User: My target is a CENP-V/GFA domain-containing protein from Gammaproteobacteria, and my binder is a nanobody.

Target: MANTASCLCGKITFFVQEFMSAVAHCHCTMCRKFHGAAFSTFAEVSLNHITFTRGEALLQSYVADNNSVRKFCKCCGSSLIFESAFNRSDNTIEVALAAFDHIETIKPNAHIYVANKAPWFEITDNIPQFKHFRV

Starting design: QVQLQESGGGLVQPGGSLRLSCAASGFTFSKRSMYWVRQAPEKGLEWVSTINPKGDKTYYKESVKGRFTVSRDNAKNTLYLQMNSLKPEDAAQYYCATRSLDGGGLGMIYRGQGTQVTVSS

Computed backbone of the complex, before any changes:
Amino acid sequence: MANTASCLCGKITFFVQEFMSAVAHCHCTMCRKFHGAAFSTFAEVSLNHITFTRGEALLQSYVADNNSVRKFCKCCGSSLIFESAFNRSDNTIEVALAAFDHIETIKPNAHIYVANKAPWFEITDNIPQFKHFRV
Amino acid sequence: QVQLQESGGGLVQPGGSLRLSCAASGFTFSKRSMYWVRQAPEKGLEWVSTINPKGDKTYYKESVKGRFTVSRDNAKNTLYLQMNSLKPEDAAQYYCATRSLDGGGLGMIYRGQGTQVTVSS
Repeated sequence: MANTASCLCGKITFFVQEFMSAVAHCHCTMCRKFHGAAFSTFAEVSLNHITFTRGEALLQSYVADNNSVRKFCKCCGSSLIFESAFNRSDNTIEVALAAFDHIETIKPNAHIYVANKAPWFEITDNIPQFKHFRV
Repeated sequence: QVQLQESGGGLVQPGGSLRLSCAASGFTFSKRSMYWVRQAPEKGLEWVSTINPKGDKTYYKESVKGRFTVSRDNAKNTLYLQMNSLKPEDAAQYYCATRSLDGGGLGMIYRGQGTQVTVSS
């Protein structure tokens, strides 16, 4: 299956049947701090289309003050899942695109929260940029 | 087409209250999650609150919990936000919003024209 994913240590594995169309680079301060990176890259997935095949119980949650939830492997720290209030009410989640072994046809289609972009990183692609939410 | 019209904004003193309304049309309101978002001058859109289609699950930004209450009346296609104990940092243009059910999702929202909330002594 082209859409199989794992954490760094391999103890958590899952697959996604079908991605929704939204795939974004998020430059918000929380994403930069949580991931130690210039941005995060996540794709939205219907809960009906994700299946954990190994180690789901090893997911640890961090809950932010805006009620967003970031889930990571408690063994290796790999960030895998993001859930916002939008996601929970719409029965969707966001999955880290970098956790997938072979994703050749799914490409980011937005930069969001560019108002918080790291000053040491320059966006050089032509993907649409949004200061905050995609609108 | 989705149409959303906010009302009920105004000028209040700190500690005051306002009740915002949002009239919805052009979609099946009772089957859509609804959101309140806000934008202060020279700042970006900020999520404030979510309510699920049935209205029995509500979610709030931490800084407004206990002060704001979101509700909906599915028979009238209307979304509400009761704002109590208003603070200067709550001053913003407030929008009601919904997302596409077709899963175009991450970052895509539909919103109205907004209603202004001003908090000053």

How does the nanobody sit on the target?

Expert: The predictions cannot place it reliably, so it starts without contacts to interpret. Every structure here, and every gain, loss or unchanged result, is computed rather than measured. Each design is compared with the parent sequence, the best so far. Residues are numbered sequentially along each chain, not by an antibody scheme.

User: What does R99F do in the binder's CDR3?

Expert: Predicted affinity is lower. An aromatic ring replaces a flexible, positively charged side chain, but neither version has a dependable pose, so contacts cannot explain the loss.

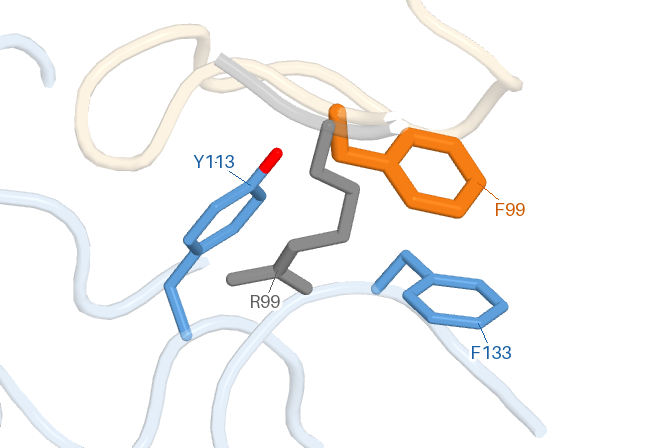
R99F near target Y113 and F133, with the old binder overlaid on the new pose; the old side chain is gray, the new one orange and target residues blue. These views use one predicted model apiece and draw its polar contacts as dashes; only those that persist from model to model count as bonds in the text.

User: What about R99H?

Expert: The predicted effect is negative too. Histidine is shorter than arginine and mostly neutral, and the binder's placement remains uncertain. R99 stays.

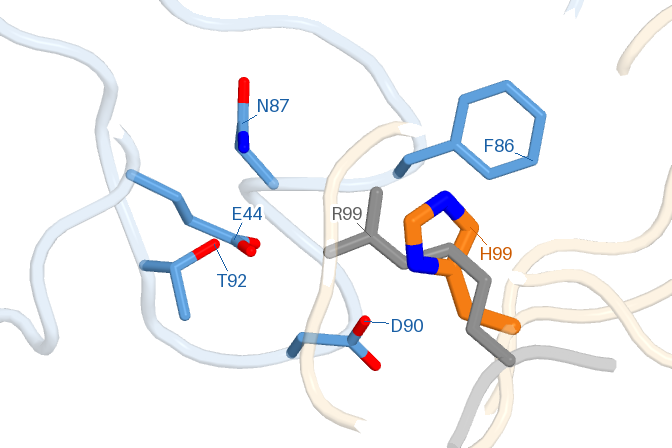
R99H with target E44, F86, N87, D90 and T92.

User: And M108K, further along CDR3?

Expert: Predicted affinity is higher. The binder now adopts a credible pose, with K108 against target V135. That valine ends the target chain, and a charged lysine may suit such an edge better than an oily methionine. This design becomes the parent sequence.

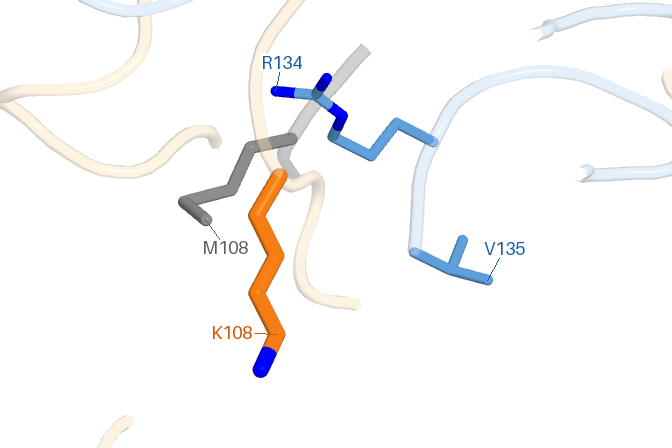
M108K with target R134 and V135.

User: How does D102S fare in the same loop?

Expert: Predicted affinity is about unchanged. D102 makes a backbone hydrogen bond with target S21, whereas serine only grazes target M20 and S21. Binder Y59 gains contact with target R88, which may compensate. The parent sequence keeps D102.

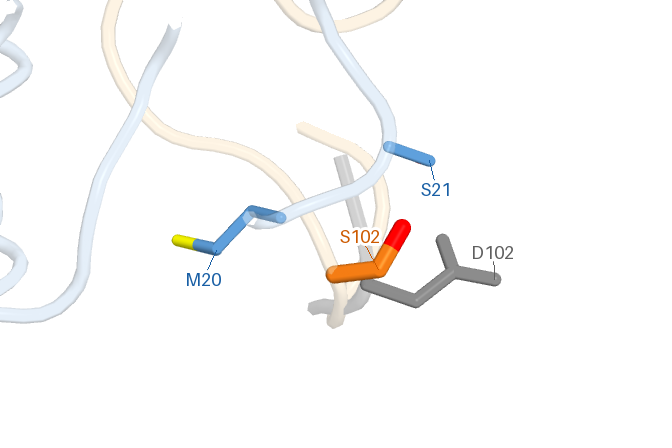
D102S with target M20 and S21.

User: What happens with I109L in CDR3?

Expert: The predicted effect is positive, and L109 is carried forward. Both isomers rest against target F133 and share a backbone-to-backbone hydrogen bond with target R134, though leucine loses contact with target F86 here. Elsewhere, binder S33 gains a hydrogen bond to target S89, and binder Y59 meets target R88. Moving the side chain's branch point may let the whole binder settle differently.

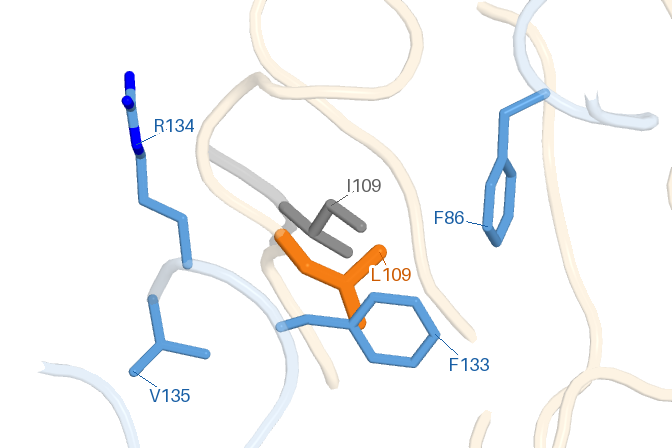
I109L with target F86, F133, R134 and V135.

User: Suppose CDR3 takes G103S and L109A together?

Expert: Predicted affinity is lower, so neither is kept. Serine, like glycine, only skims target M20, A22 and E44, and it also brushes S21. Alanine retains the contact with target F133 and the backbone bond with R134. Its smaller hydrophobic surface could matter, but the two changes cannot be separated.

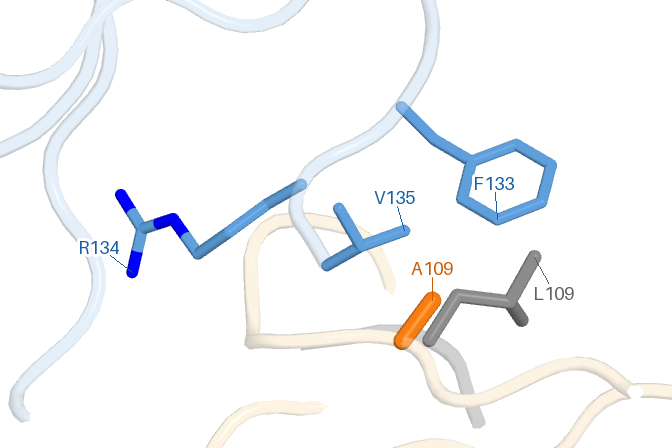
L109A with target F133, R134 and V135.

User: What does L106A do in CDR3?

Expert: It has a negative predicted effect. Leucine nestles among target A22, A24, F42, A43 and E94, with backbone hydrogen bonds to E44 and R134. Alanine hardly reaches the target. Binder R99 gains a salt bridge to target E44, but binder Y59, E62 and G105 lose their links to target R88, D65 and E44, respectively. Leucine, which stays, probably anchors the loop.

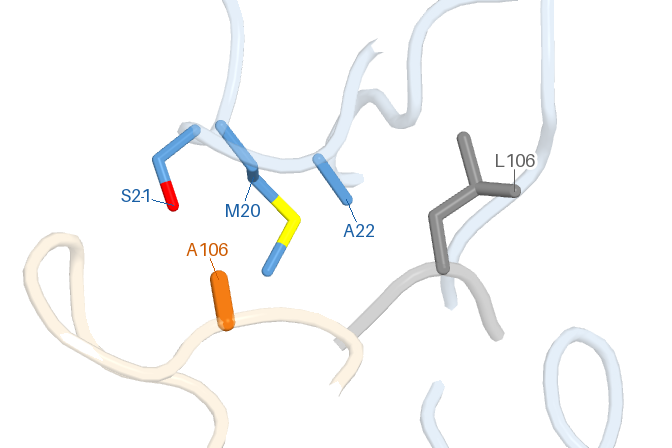
L106A near target M20, S21 and A22, with the old binder overlaid on the new pose.

User: And R99G?

Expert: Predicted affinity is much lower. In the parent sequence, R99 lies against target F86; with glycine, no reliable pose emerges. Removing the side chain plausibly costs that packing and loosens the base of CDR3.

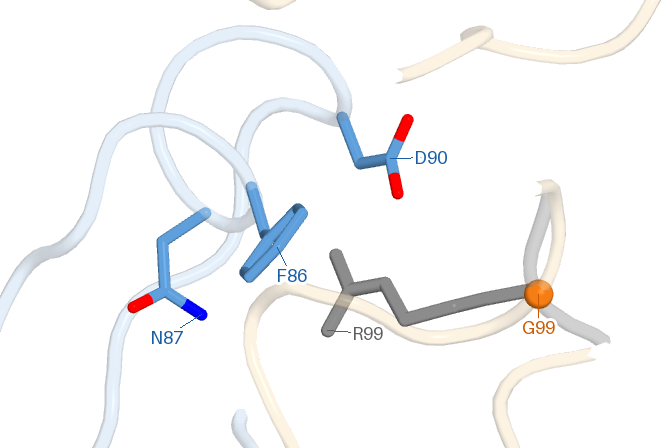
R99G overlaid on the parent's pose, near target F86, N87 and D90.

User: How do S33A and Y35Q work together in CDR1?

Expert: The predicted effect is strongly negative, and both are dropped. Binder S33 hydrogen-bonds to target S89 and D90, while binder Y35 touches target F86 and hydrogen-bonds to D90. The new design cannot be placed with confidence, so it is unclear which change does the harm, or whether those bonds matter.

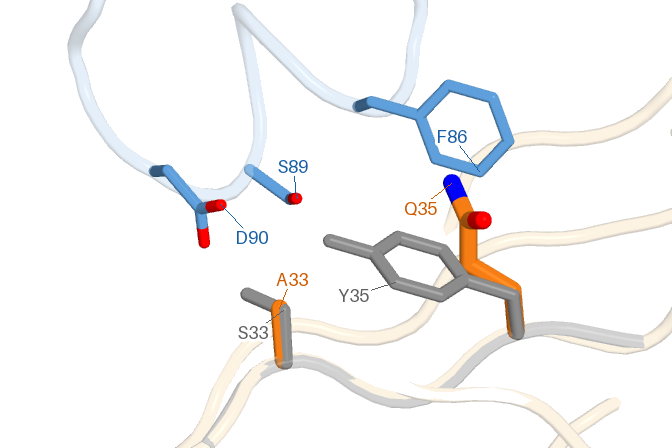
S33A and Y35Q overlaid on the parent's pose, near target F86, S89 and D90.

User: What about Y59K in CDR2 with G104K in CDR3?

Expert: This pair gives far lower predicted affinity and is discarded. Y59 lies across target A85, R88 and S89, and G104 lightly brushes target M20, E44, D90 and T92. With the lysines, the pose becomes uncertain. Repulsion from target R88 or crowding within CDR3 could contribute, but neither change is tested alone.

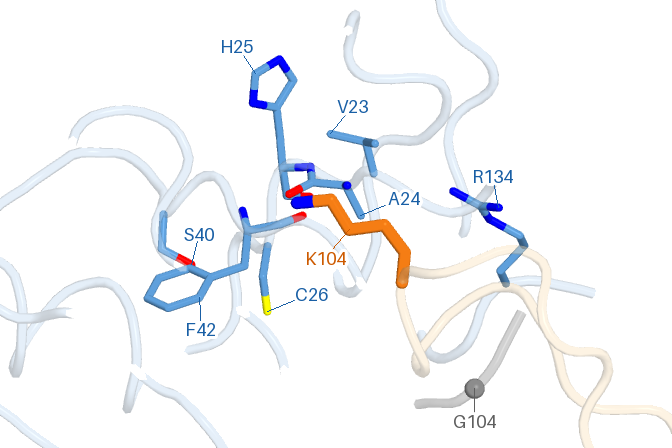
G104K overlaid on the parent's pose, near target residues including A24, F42 and R134.

User: What does G103M do?

Expert: Predicted affinity is lower, so glycine stays. Methionine leans on target A22, where glycine makes only glancing contact. The added packing does not explain the loss.

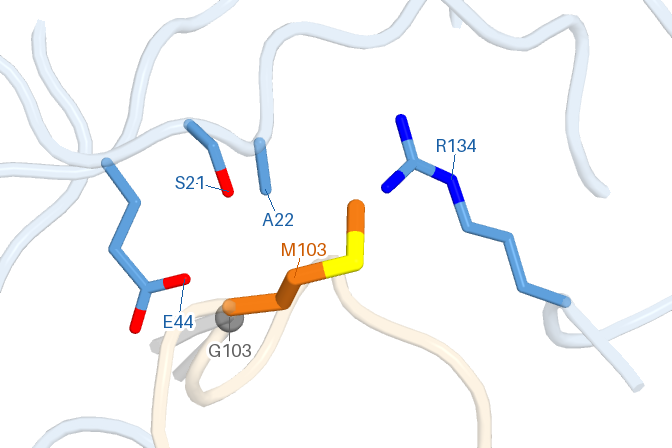
G103M with target S21, A22, E44 and R134.

User: And Y35S?

Expert: Here the predicted effect is positive, and S35 joins the parent sequence. Serine keeps the contact with target F86 but gives up tyrosine's hydrogen bond to target D90. That bond appears dispensable, and a small side chain may leave the target's ring more room.

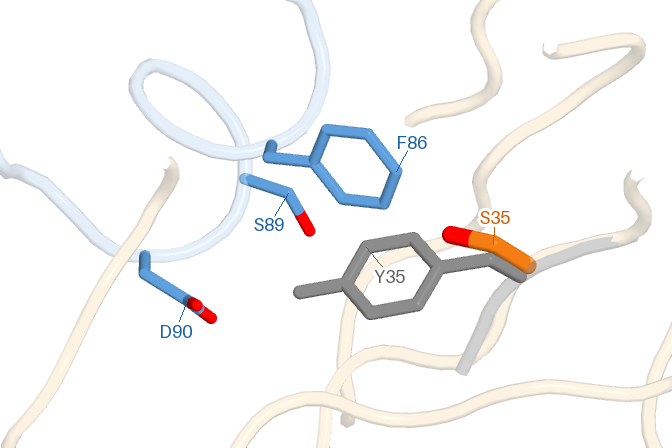
Y35S with target F86, S89 and D90.

User: What comes of S33G with K108R?

Expert: Predicted affinity is higher, and both changes are carried forward. Arginine keeps lysine's contact with target V135 and extends it to R134, perhaps through its broad, flat tip. Glycine gives up serine's hydrogen bonds to target S89 and D90, and binder Y59 also loses touch with S89. Neither change can take the credit alone.

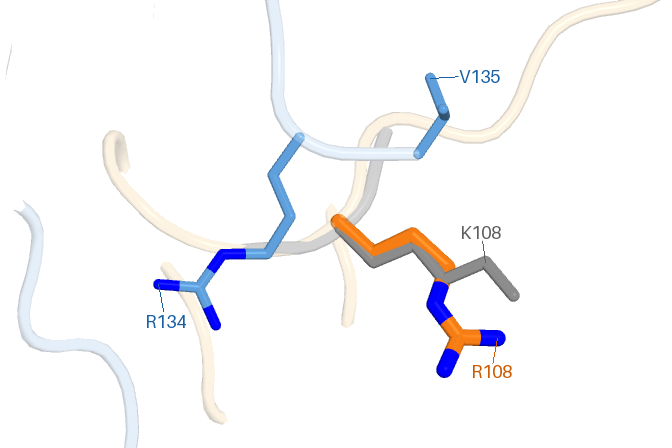
K108R with target R134 and V135.

User: How does G103K fare?

Expert: The predicted effect is roughly neutral, so the parent sequence stands. Lysine just grazes target S21, replacing glycine's faint contacts. Binder R99 gains salt bridges to target E44 and D90, and binder L101 meets target M20. Meanwhile, binder G105 loses its bond to target E44, and binder L106 leaves target A22 and F42. These shifts may cancel out, and size alone seems not to explain methionine's result here.

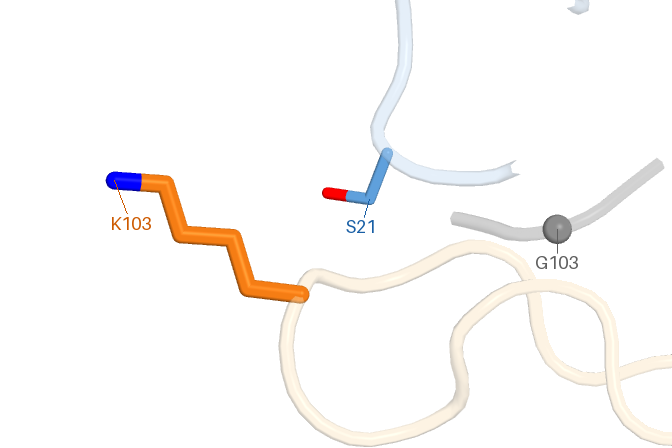
G103K near target S21, with the old binder overlaid on the new pose.

User: What about L106K?

Expert: Predicted affinity is far lower. Lysine forms a salt bridge with target E94, touches A24 and I112, and keeps the backbone bond to E44. Binder R99 also gains salt bridges to target E44 and D90. However, leucine's contacts with target A22, F42 and A43 disappear, as does its bond to R134. The new ion pairs probably cannot repay the lost packing and the cost of burying a charge.

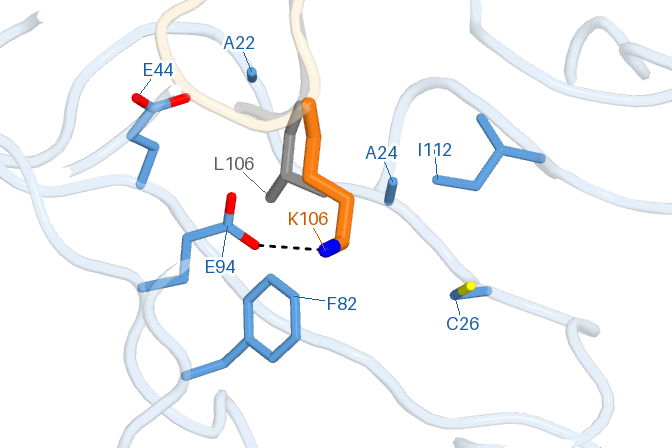
L106K with target residues including A22, A24, E44, E94 and I112.

User: Which design comes out best overall?

Expert: The one carrying S33G, Y35S, M108R and I109L relative to the start. Its predicted affinity is much higher than the starting design's, and its interface is modelled with moderate confidence.

Final design: QVQLQESGGGLVQPGGSLRLSCAASGFTFSKRGMSWVRQAPEKGLEWVSTINPKGDKTYYKESVKGRFTVSRDNAKNTLYLQMNSLKPEDAAQYYCATRSLDGGGLGRLYRGQGTQVTVSS

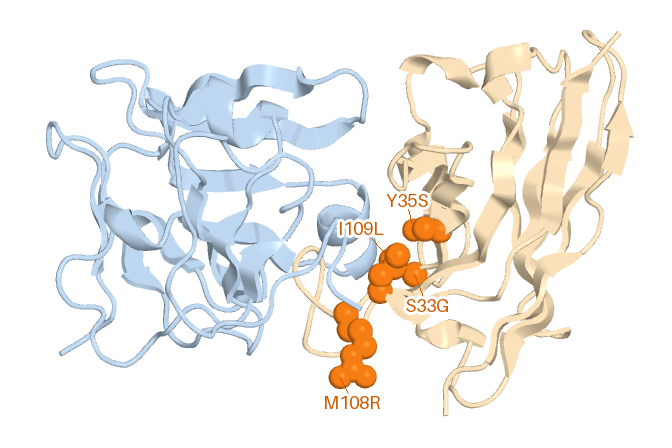
The final complex, with the target pale blue, the binder pale orange and side chains that differ from the start as orange spheres.

User: What does this target want from a binder?

Expert: The predictions favor a CDR3 built on hydrophobic packing and backbone hydrogen bonds. Binder L106 sits among target A22, F42, A43 and E94, while binder L109 and R99 both meet target F86 and F133 in the final model. A long, positively charged side chain suits binder position 108, beside target V135. Binder D102 and G105 add hydrogen bonds to target S21 and E44, respectively.

Outside that loop, they favor a small serine at binder position 35 against target F86, and accept G33 alongside R108. Binder W47, T50, N52 and Y59 cover the target's helical stretch from A85 to S89, and framework L45, Y60 and E62 reach target F133, N67 and D65, though none of these is tested alone.

The predictions argue against alanine or lysine at binder position 106, phenylalanine, histidine or glycine at 99, and methionine at 103. They also disfavor trading the fit of L106 for extra salt bridges.